User: The target is large ribosomal subunit protein uL22 from the Bacteroidota/Chlorobiota group: MEARAVKRYTRSSPRKMRLVIDLIRGKSVVQALNILQFHEKHAAKAAELTLKSAINNLTQKDAGINPESIIVKECFVDPGPTLKRISPAPMGRAYRIRKRSHHLTIVVTTKQ

The starting antibody Fv is: VH: QVQLQESGPGLVKPSETLSLTCTVSGFLEEDDLLHWVRQAPGKGLEWLGVINTDGETRYNTPFTSRLTISVDTSKNQFSLKLSSVTAADTAVYYCARTNEYSDTHWGQGTLVTVSS VL: EIVLTQSPDFQSVTPKEKVTITCRASQSVINFLHWYQQKPDQSPKLLIKHARDLLSGIPSRFSGSGSGTDFTLTINSLEAEDAATYYCQQSFSLPLTFGQGTKLEIK

In silico complex, binder last:
């Protein structure tokens, strides 16, 4: 039995996020939450929220699941669409401002 | 069998630093979480903070300026220092260990009285 | 910070009756909710972890239920030795927090 959560995120680089999620891959969700809660970085907070959502999604399928039996099966970062924004400028000229976004995916599953 | 034992002075003067040590029988494991919790006389349980075996800490908000938790894995000990104590810090202080299976074992507790 | 509110604060109970204690969290803790028993002059003892998992050596008359924000500890047939104060505790978010406690007394 598995579930996933996806979080759109713009406040950290994919490299920083990958460093954080490498710490939790393959861990039980109890261990993973402990790891993330000791880190105070933006990436760790985003990962923590995404993991909590994935756990919640799994427990909605079966509320009796023991958290110690849930593991982080997969976690990865993909590029999201580039956000475009038009800024006003003097003399009527418009400029485009690009903000990079990415999607963090965390998949949790029962061990058996 | 995991056993925890608190040790330290039972009487501390106001404005001084309360210092306690918890000794864990056996070895501290990599995934252990080591807690300090207190209970004022006739009151409920108050979590003070936690340390892992890497020495990383998290403290309850009211204590962030006064509390220091440290660990010595070579001695299987972790300690608490609470500075600038007042009578409000009089409590039974417990150490506790949560293992990787989320089992938590508590020490017997030690009463610390803050009095002139 | 997640606040845990227990009900009732006190209960005087006749032996062999069923006892129910509730714990309400100010926000979801999923099933990261634990129950402790504390007898006078003793340290707390973990009874139930993760809402419903009974620890080894705990009598089967104890059970837990609930998820999200509403949790229940049940003692199916109260024994005299069960007179104690009971606390719920959440481990979902730091800081870790306890309920205010429920004191059970024997009539």

Where do they meet?

Reply: All structures and binding outcomes here are computed predictions, not measurements. Numbering runs sequentially along each chain. The heavy chain gathers around Phe38 on a target helix. The light chain covers the target's helical Leu33, Gln37, Lys52, Ile55, Pro67 and Glu68, and its loop around Gly64.

User: Light-chain Asp53, in CDR-L2, hydrogen-bonds to target Asn66. True or false: Asp53Gln weakens binding.

Reply: False, predicted binding strengthens. Glutamine keeps the hydrogen bond and also rests against Asn66, so a larger, neutral side chain may fit better. This variant becomes the reference, the design that further replacements build on and are compared with.

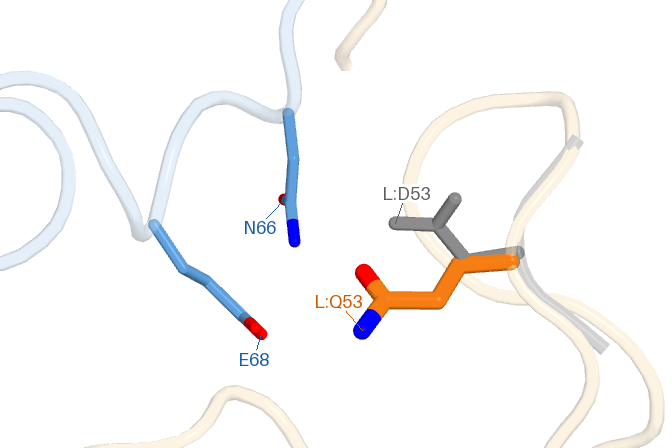
Light-chain Asp53Gln beside target Asn66 and Glu68, with the old side chain gray, the new orange and the target blue. These views use one predicted model apiece and draw its polar contacts as dashes; the description keeps to bonds found in a majority of the models.

User: In heavy-chain CDR-H2, Asn52 and Arg58 touch target Phe38; Arg58 also bonds to the target backbone and pairs with its Glu40. Does Asn52Tyr + Arg58Met improve complementarity?

Reply: No, predicted binding worsens greatly. The variant cannot be placed reliably, so its contacts are unknown. Crowding by tyrosine or loss of arginine's polar bonds could be responsible.

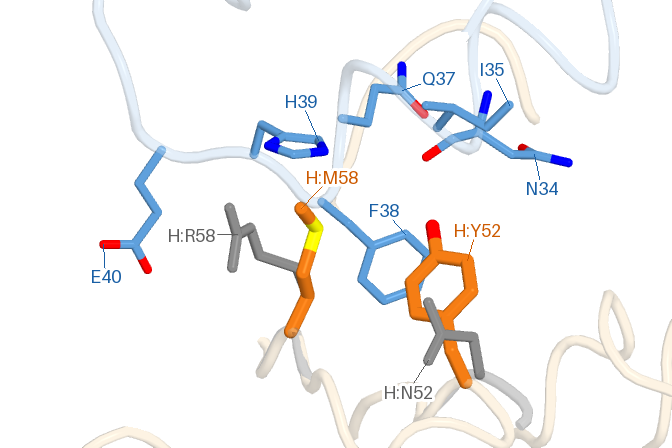
Heavy-chain Asn52Tyr + Arg58Met overlaid on the reference pose, near target Gln37, Phe38 and Glu40.

User: Heavy-chain Val50 in CDR-H2 meets target Phe38, and Glu100 in CDR-H3 grazes target Gln31. Does Val50Phe + Glu100His retain, exceed or fall short of the reference's binding?

Reply: It falls far short in the prediction. Phenylalanine still meets Phe38, and histidine brushes target Glu68. The larger ring may crowd Phe38, though neither replacement is tested alone.

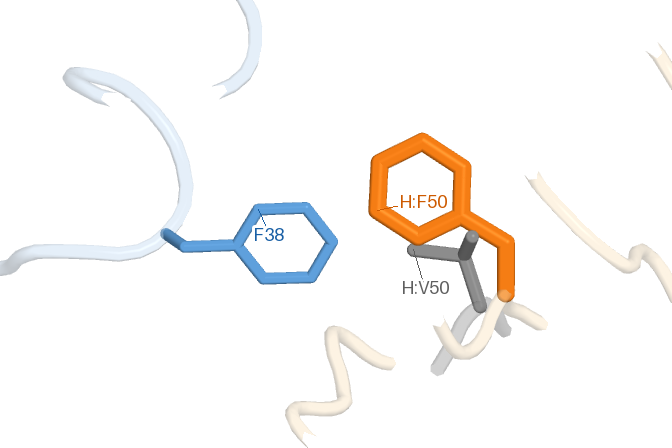
Heavy-chain Val50Phe beside target Phe38.

User: Heavy-chain Glu56, in CDR-H2, also lies against target Phe38. True or false: Glu56Val weakens binding.

Reply: False; modelled binding hardly shifts, and the reference stays. Valine keeps the contact, suggesting that it needs no charge.

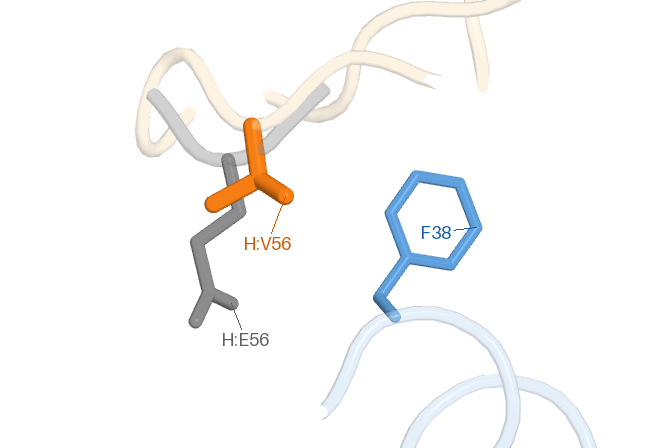
Heavy-chain Glu56Val beside target Phe38.

User: Light-chain Phe32, in CDR-L1, sits against target Leu33, Ile55 and Pro67. Does Phe32Val improve the fit?

Reply: No, expected binding drops sharply, and no dependable arrangement emerges. Valine is probably too short to span this hydrophobic patch.

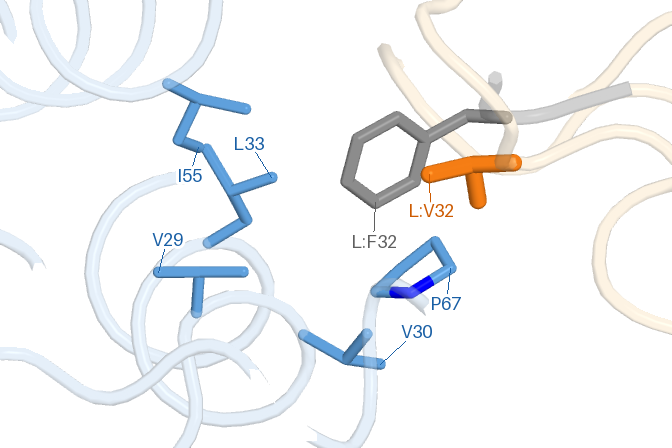
Light-chain Phe32Val among target Leu33, Ile55 and Pro67.

User: Heavy-chain Glu29 in CDR-H1 has no lasting contact, and heavy-chain Glu100 grazes target Gln31. Light-chain Phe92 in CDR-L3 leans on target Lys52, its backbone bonding to that residue and target Gln37. How does heavy-chain Glu29Gly + Glu100Gly + light-chain Phe92Leu compare with the reference?

Reply: It exceeds it in predicted binding and becomes the reference. Neither glycine makes steady contact. Leucine keeps the Lys52 packing and Gln37 bond but loses the Lys52 bond, while heavy-chain Asp31 gains packing against target Gln31. These contacts do not single out a cause.

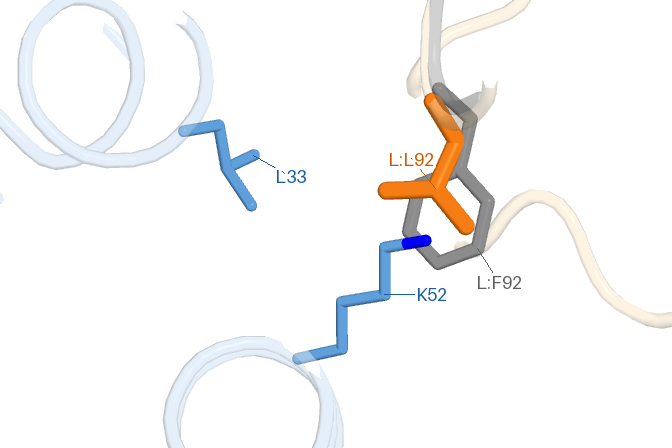
Light-chain Phe92Leu near target Leu33 and Lys52.

User: Heavy-chain Ser102 in CDR-H3 skims target Val30 and Glu68. Light-chain Ile30 in CDR-L1 covers target Ile55, Asn56 and Thr59, and Leu94 in CDR-L3 meets target Gln37. True or false: heavy-chain Ser102Lys + light-chain Ile30Leu + Leu94Gly weakens binding.

Reply: True, it is predicted to be much weaker. Lysine gains packing and a backbone hydrogen bond with Glu68, but leucine misses Thr59 and glycine leaves Gln37. The lost packing may outweigh the gains.

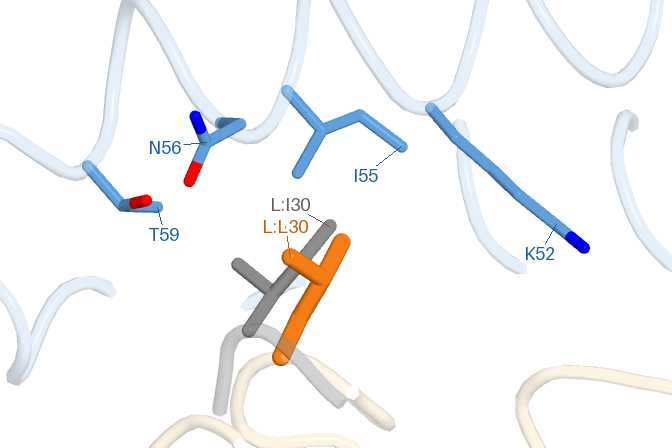
Light-chain Ile30Leu near target Ile55, Asn56 and Thr59.

User: Light-chain Phe32 covers the hydrophobic patch, and light-chain Leu94 touches target Gln37. Does Phe32Tyr + Leu94Gly improve complementarity?

Reply: No, computed binding is far worse. Tyrosine keeps the patch contacts, but Gln37 loses both the leucine and its bond to the light-chain Leu92 backbone. Glycine may loosen CDR-L3, though tyrosine's hydroxyl could also carry a cost.

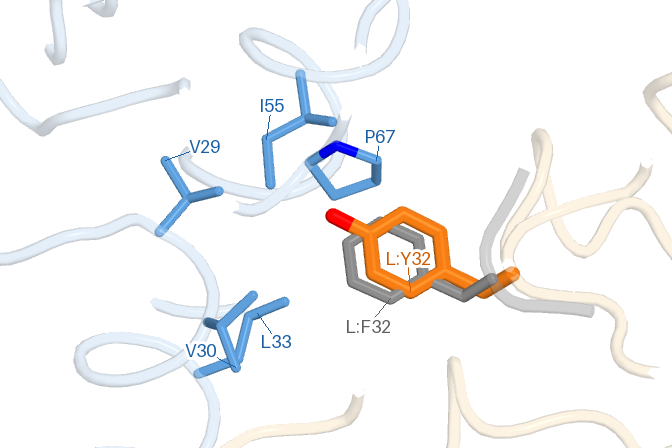
Light-chain Phe32Tyr among target Leu33, Ile55 and Pro67.

User: Heavy-chain Asp54 in CDR-H2 lacks steady contact, and Tyr101 in CDR-H3 brushes target Glu68. Does Asp54Ala + Tyr101Arg match, exceed or trail the reference?

Reply: It exceeds it in modelled binding, and both replacements carry forward. Alanine makes no lasting contact and arginine only brushes Glu68. Light-chain Arg52 gains a bond to the target Ala63 backbone, while heavy-chain Asp31 loses its packing. A more positive binder may suit Glu68, but the contacts leave the cause open.

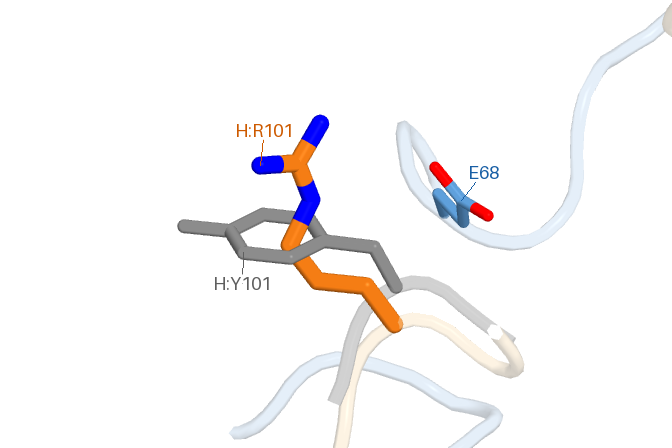
Heavy-chain Tyr101Arg near target Glu68.

User: Heavy-chain Asp31 in CDR-H1 hydrogen-bonds to target Gln31, while heavy-chain Thr57 and Arg101 graze target Phe38 and Glu68, respectively. True or false: Asp31Ser + Thr57Glu + Arg101Gln weakens binding.

Reply: False; predicted binding barely moves, so the reference stands. Serine keeps the hydrogen bond, and the other two remain peripheral. Arginine's charge seems dispensable, although new hydrogen bonds from heavy-chain Arg58 and Ser102 may compensate.

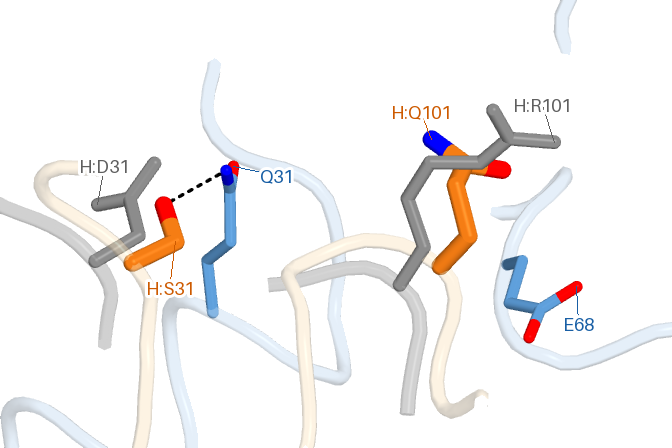
Heavy-chain Asp31Ser + Arg101Gln near target Gln31 and Glu68.

User: Heavy-chain Asn52 touches target Phe38. Light-chain Asn31 in CDR-L1 bonds to the target's Ile65 backbone and touches its Pro67; light-chain Leu94 meets target Gln37. Does heavy-chain Asn52Leu + light-chain Asn31Tyr + Leu94Val improve the fit?

Reply: No, expected binding falls steeply. Leucine and valine keep the old partners. Tyrosine lies against target Ile55, Thr59 and Pro67 but gives up the backbone bond, a plausible cause that this variant does not isolate.

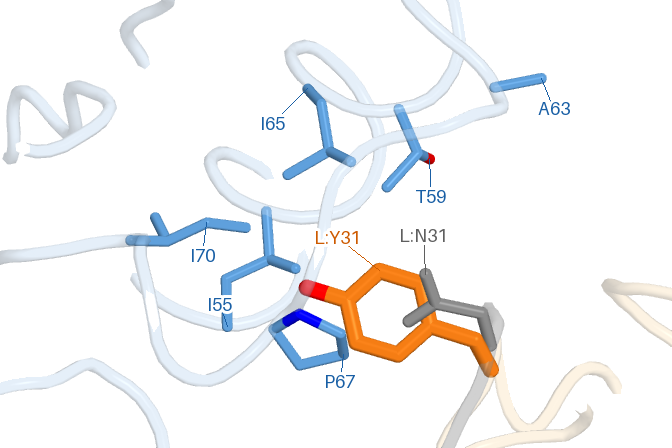
Light-chain Asn31Tyr near target Ile55, Thr59, Ile65 and Pro67.

User: Heavy-chain Asn52 and Arg58 flank target Phe38, with the arginine bonding to target Gln37 and Glu40. Light-chain Leu94 also touches Gln37. Where does heavy-chain Asn52Lys + Arg58Phe + light-chain Leu94Met stand against the reference?

Reply: It retains the predicted binding but is not adopted. Lysine keeps the Phe38 contact, phenylalanine loses the polar bonds and only skims the target, and methionine reaches both Gln37 and Phe38. The Glu40 salt bridge therefore looks replaceable, perhaps through methionine's extra packing.

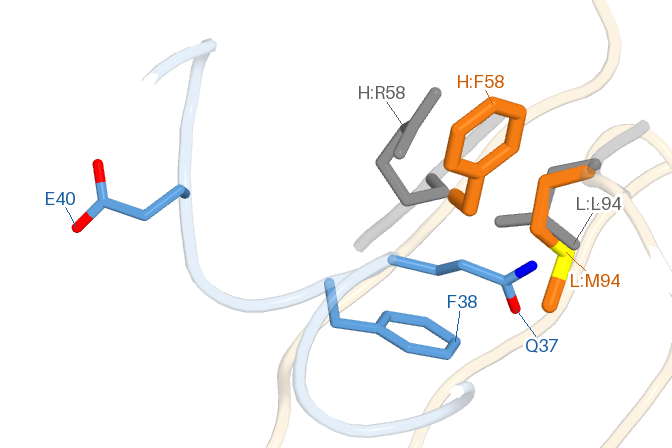
Heavy-chain Arg58Phe + light-chain Leu94Met around target Gln37, Phe38 and Glu40.

User: Heavy-chain Leu33 in CDR-H1 contacts target Asn34 and Phe38, and light-chain Gln53 bonds to target Asn66. True or false: heavy-chain Leu33Ile + light-chain Gln53His weakens binding.

Reply: False; computed binding is about level, and the reference stays. Isoleucine keeps both contacts. Histidine rests against Asn66 and bonds to the target Gly64 backbone instead, apparently a fair exchange.

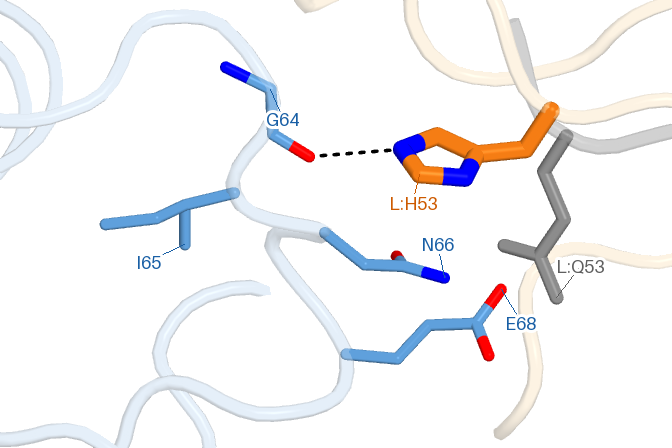
Light-chain Gln53His near target Gly64 and Asn66.

User: Light-chain His50 in CDR-L2 lies against target Pro67 and Glu68. Does heavy-chain Leu33Ile + light-chain His50Ile improve complementarity?

Reply: No, predicted binding worsens. Heavy-chain Ile33 again keeps its contacts, but light-chain Ile50 loses Glu68, and light-chain Phe32 loses target Ile55. Since Leu33Ile is tolerated in the previous variant, His50Ile is the likelier cause.

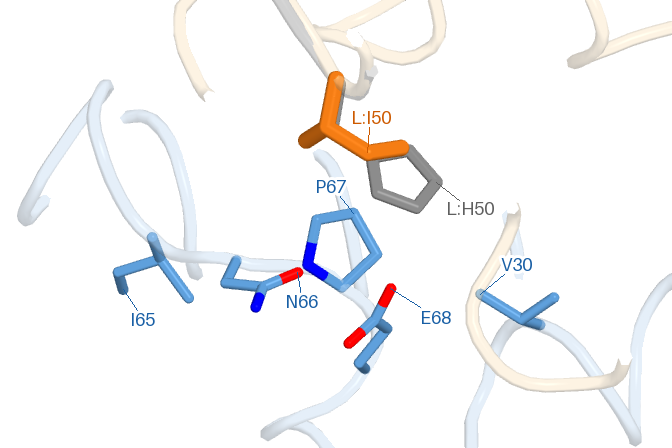
Light-chain His50Ile near target Pro67 and Glu68.

User: At that same contact with target Pro67 and Glu68, does light-chain His50Leu alone retain, exceed or fall short of the reference's binding?

Reply: It is predicted to fall short. Leucine touches both residues, yet light-chain Phe32 again loses target Ile55. Histidine's flat ring may help position that phenylalanine in a way branched side chains cannot.

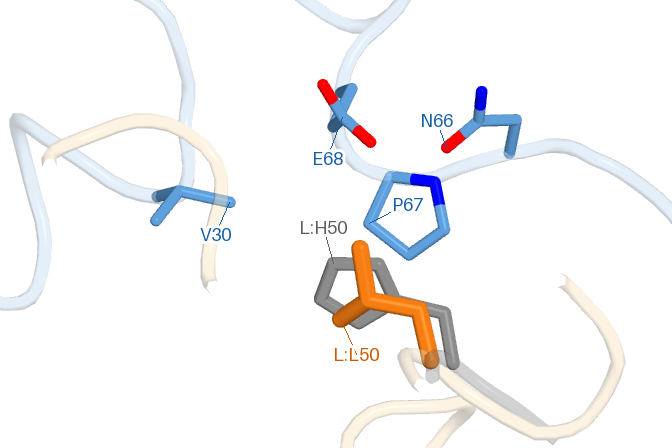
Light-chain His50Leu near target Pro67 and Glu68.

User: Heavy-chain Thr53, in CDR-H2, makes no consistent contact. True or false: Thr53Val weakens binding.

Reply: False; modelled binding scarcely changes, and the reference holds. Valine is similar in size and likewise stays off the target, which probably explains the tolerance.

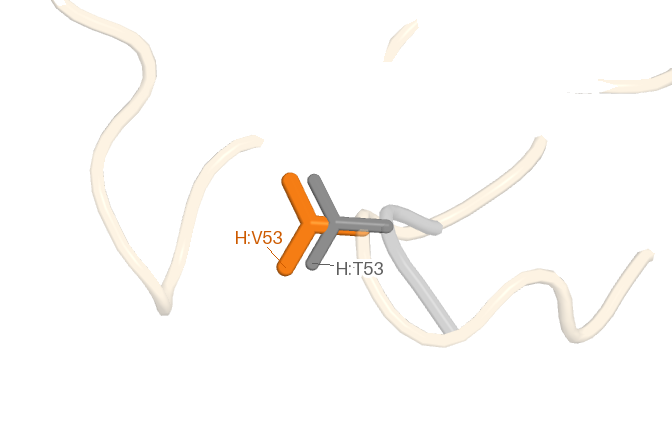
Heavy-chain Thr53Val, with no target residue close enough to draw.

User: Heavy-chain Gly100 grazes target Val30 and Gln31. Does the reversion Gly100Glu improve the fit?

Reply: No, expected binding is essentially unchanged, and glycine stays. Glutamate merely brushes Gln31. The earlier gain thus probably owes more to heavy-chain Glu29Gly, light-chain Phe92Leu or both.

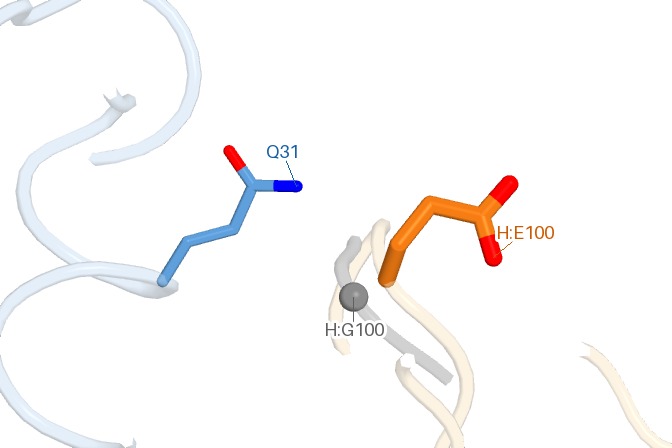
Heavy-chain Gly100Glu near target Gln31.

User: Heavy-chain Arg101 skims target Glu68, and light-chain Ile30 covers target Ile55, Asn56 and Thr59. Light-chain Arg52 in CDR-L2 bonds to the target's Ala63 backbone and rests on its Gly64. How does heavy-chain Arg101His + light-chain Ile30His + Arg52Gln compare with the reference?

Reply: It falls far short in predicted binding. Heavy-chain His101 stays marginal, light-chain His30 trades target Thr59 for target Lys52, and light-chain Gln52 loses the bond and hardly reaches Gly64. Either light-chain loss could matter.

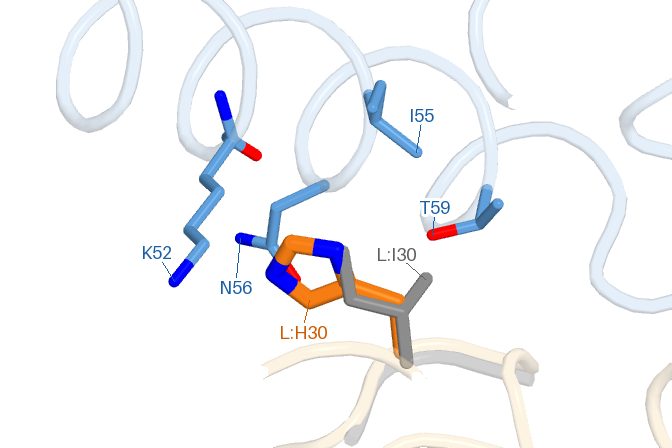
Light-chain Ile30His near target Lys52, Ile55, Asn56 and Thr59.

User: Which design is best overall?

Reply: The one carrying heavy-chain Glu29Gly + Asp54Ala + Glu100Gly + Tyr101Arg and light-chain Asp53Gln + Phe92Leu. Its predicted binding is far better than the start's, with a confidently modelled interface: VH: QVQLQESGPGLVKPSETLSLTCTVSGFLGEDDLLHWVRQAPGKGLEWLGVINTAGETRYNTPFTSRLTISVDTSKNQFSLKLSSVTAADTAVYYCARTNGRSDTHWGQGTLVTVSS VL: EIVLTQSPDFQSVTPKEKVTITCRASQSVINFLHWYQQKPDQSPKLLIKHARQLLSGIPSRFSGSGSGTDFTLTINSLEAEDAATYYCQQSLSLPLTFGQGTKLEIK

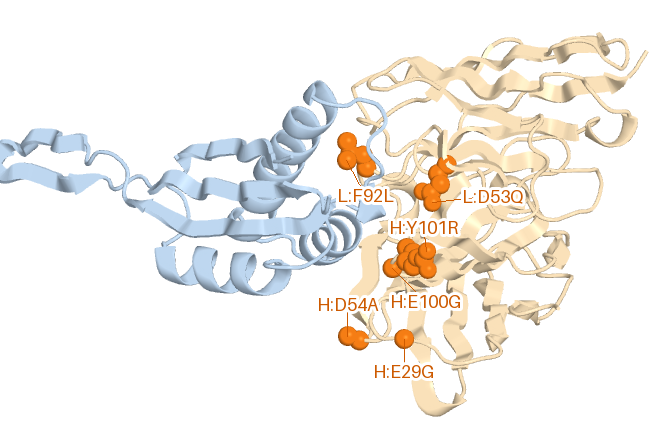
The final complex, with the target pale blue, the binder pale orange and the changed side chains as orange spheres.

User: What does this target want from a binder?

Reply: The predictions favor a preserved light-chain core, most clearly Phe32 on target Leu33, Ile55 and Pro67, and His50 beside target Pro67 and Glu68. Less certainly, from combined replacements, they favor light-chain Ile30 reaching target Thr59, light-chain Asn31 and Arg52 bonding to the target's loop backbone, and leucine or methionine at light-chain 94 against target Gln37. At light-chain 53, glutamine suits target Asn66 better than aspartate, and histidine appears acceptable.

Heavy-chain 33, 50, 52, 56 and 58 surround target Phe38, where fit seems to matter more than charge. Removing peripheral acidic residues accompanies the gains, but does not always help.

The predictions argue against shrinking light-chain Phe32 or making light-chain His50 aliphatic and, more tentatively, against glycine at light-chain 94 or bulky rings at heavy-chain 50 and 52.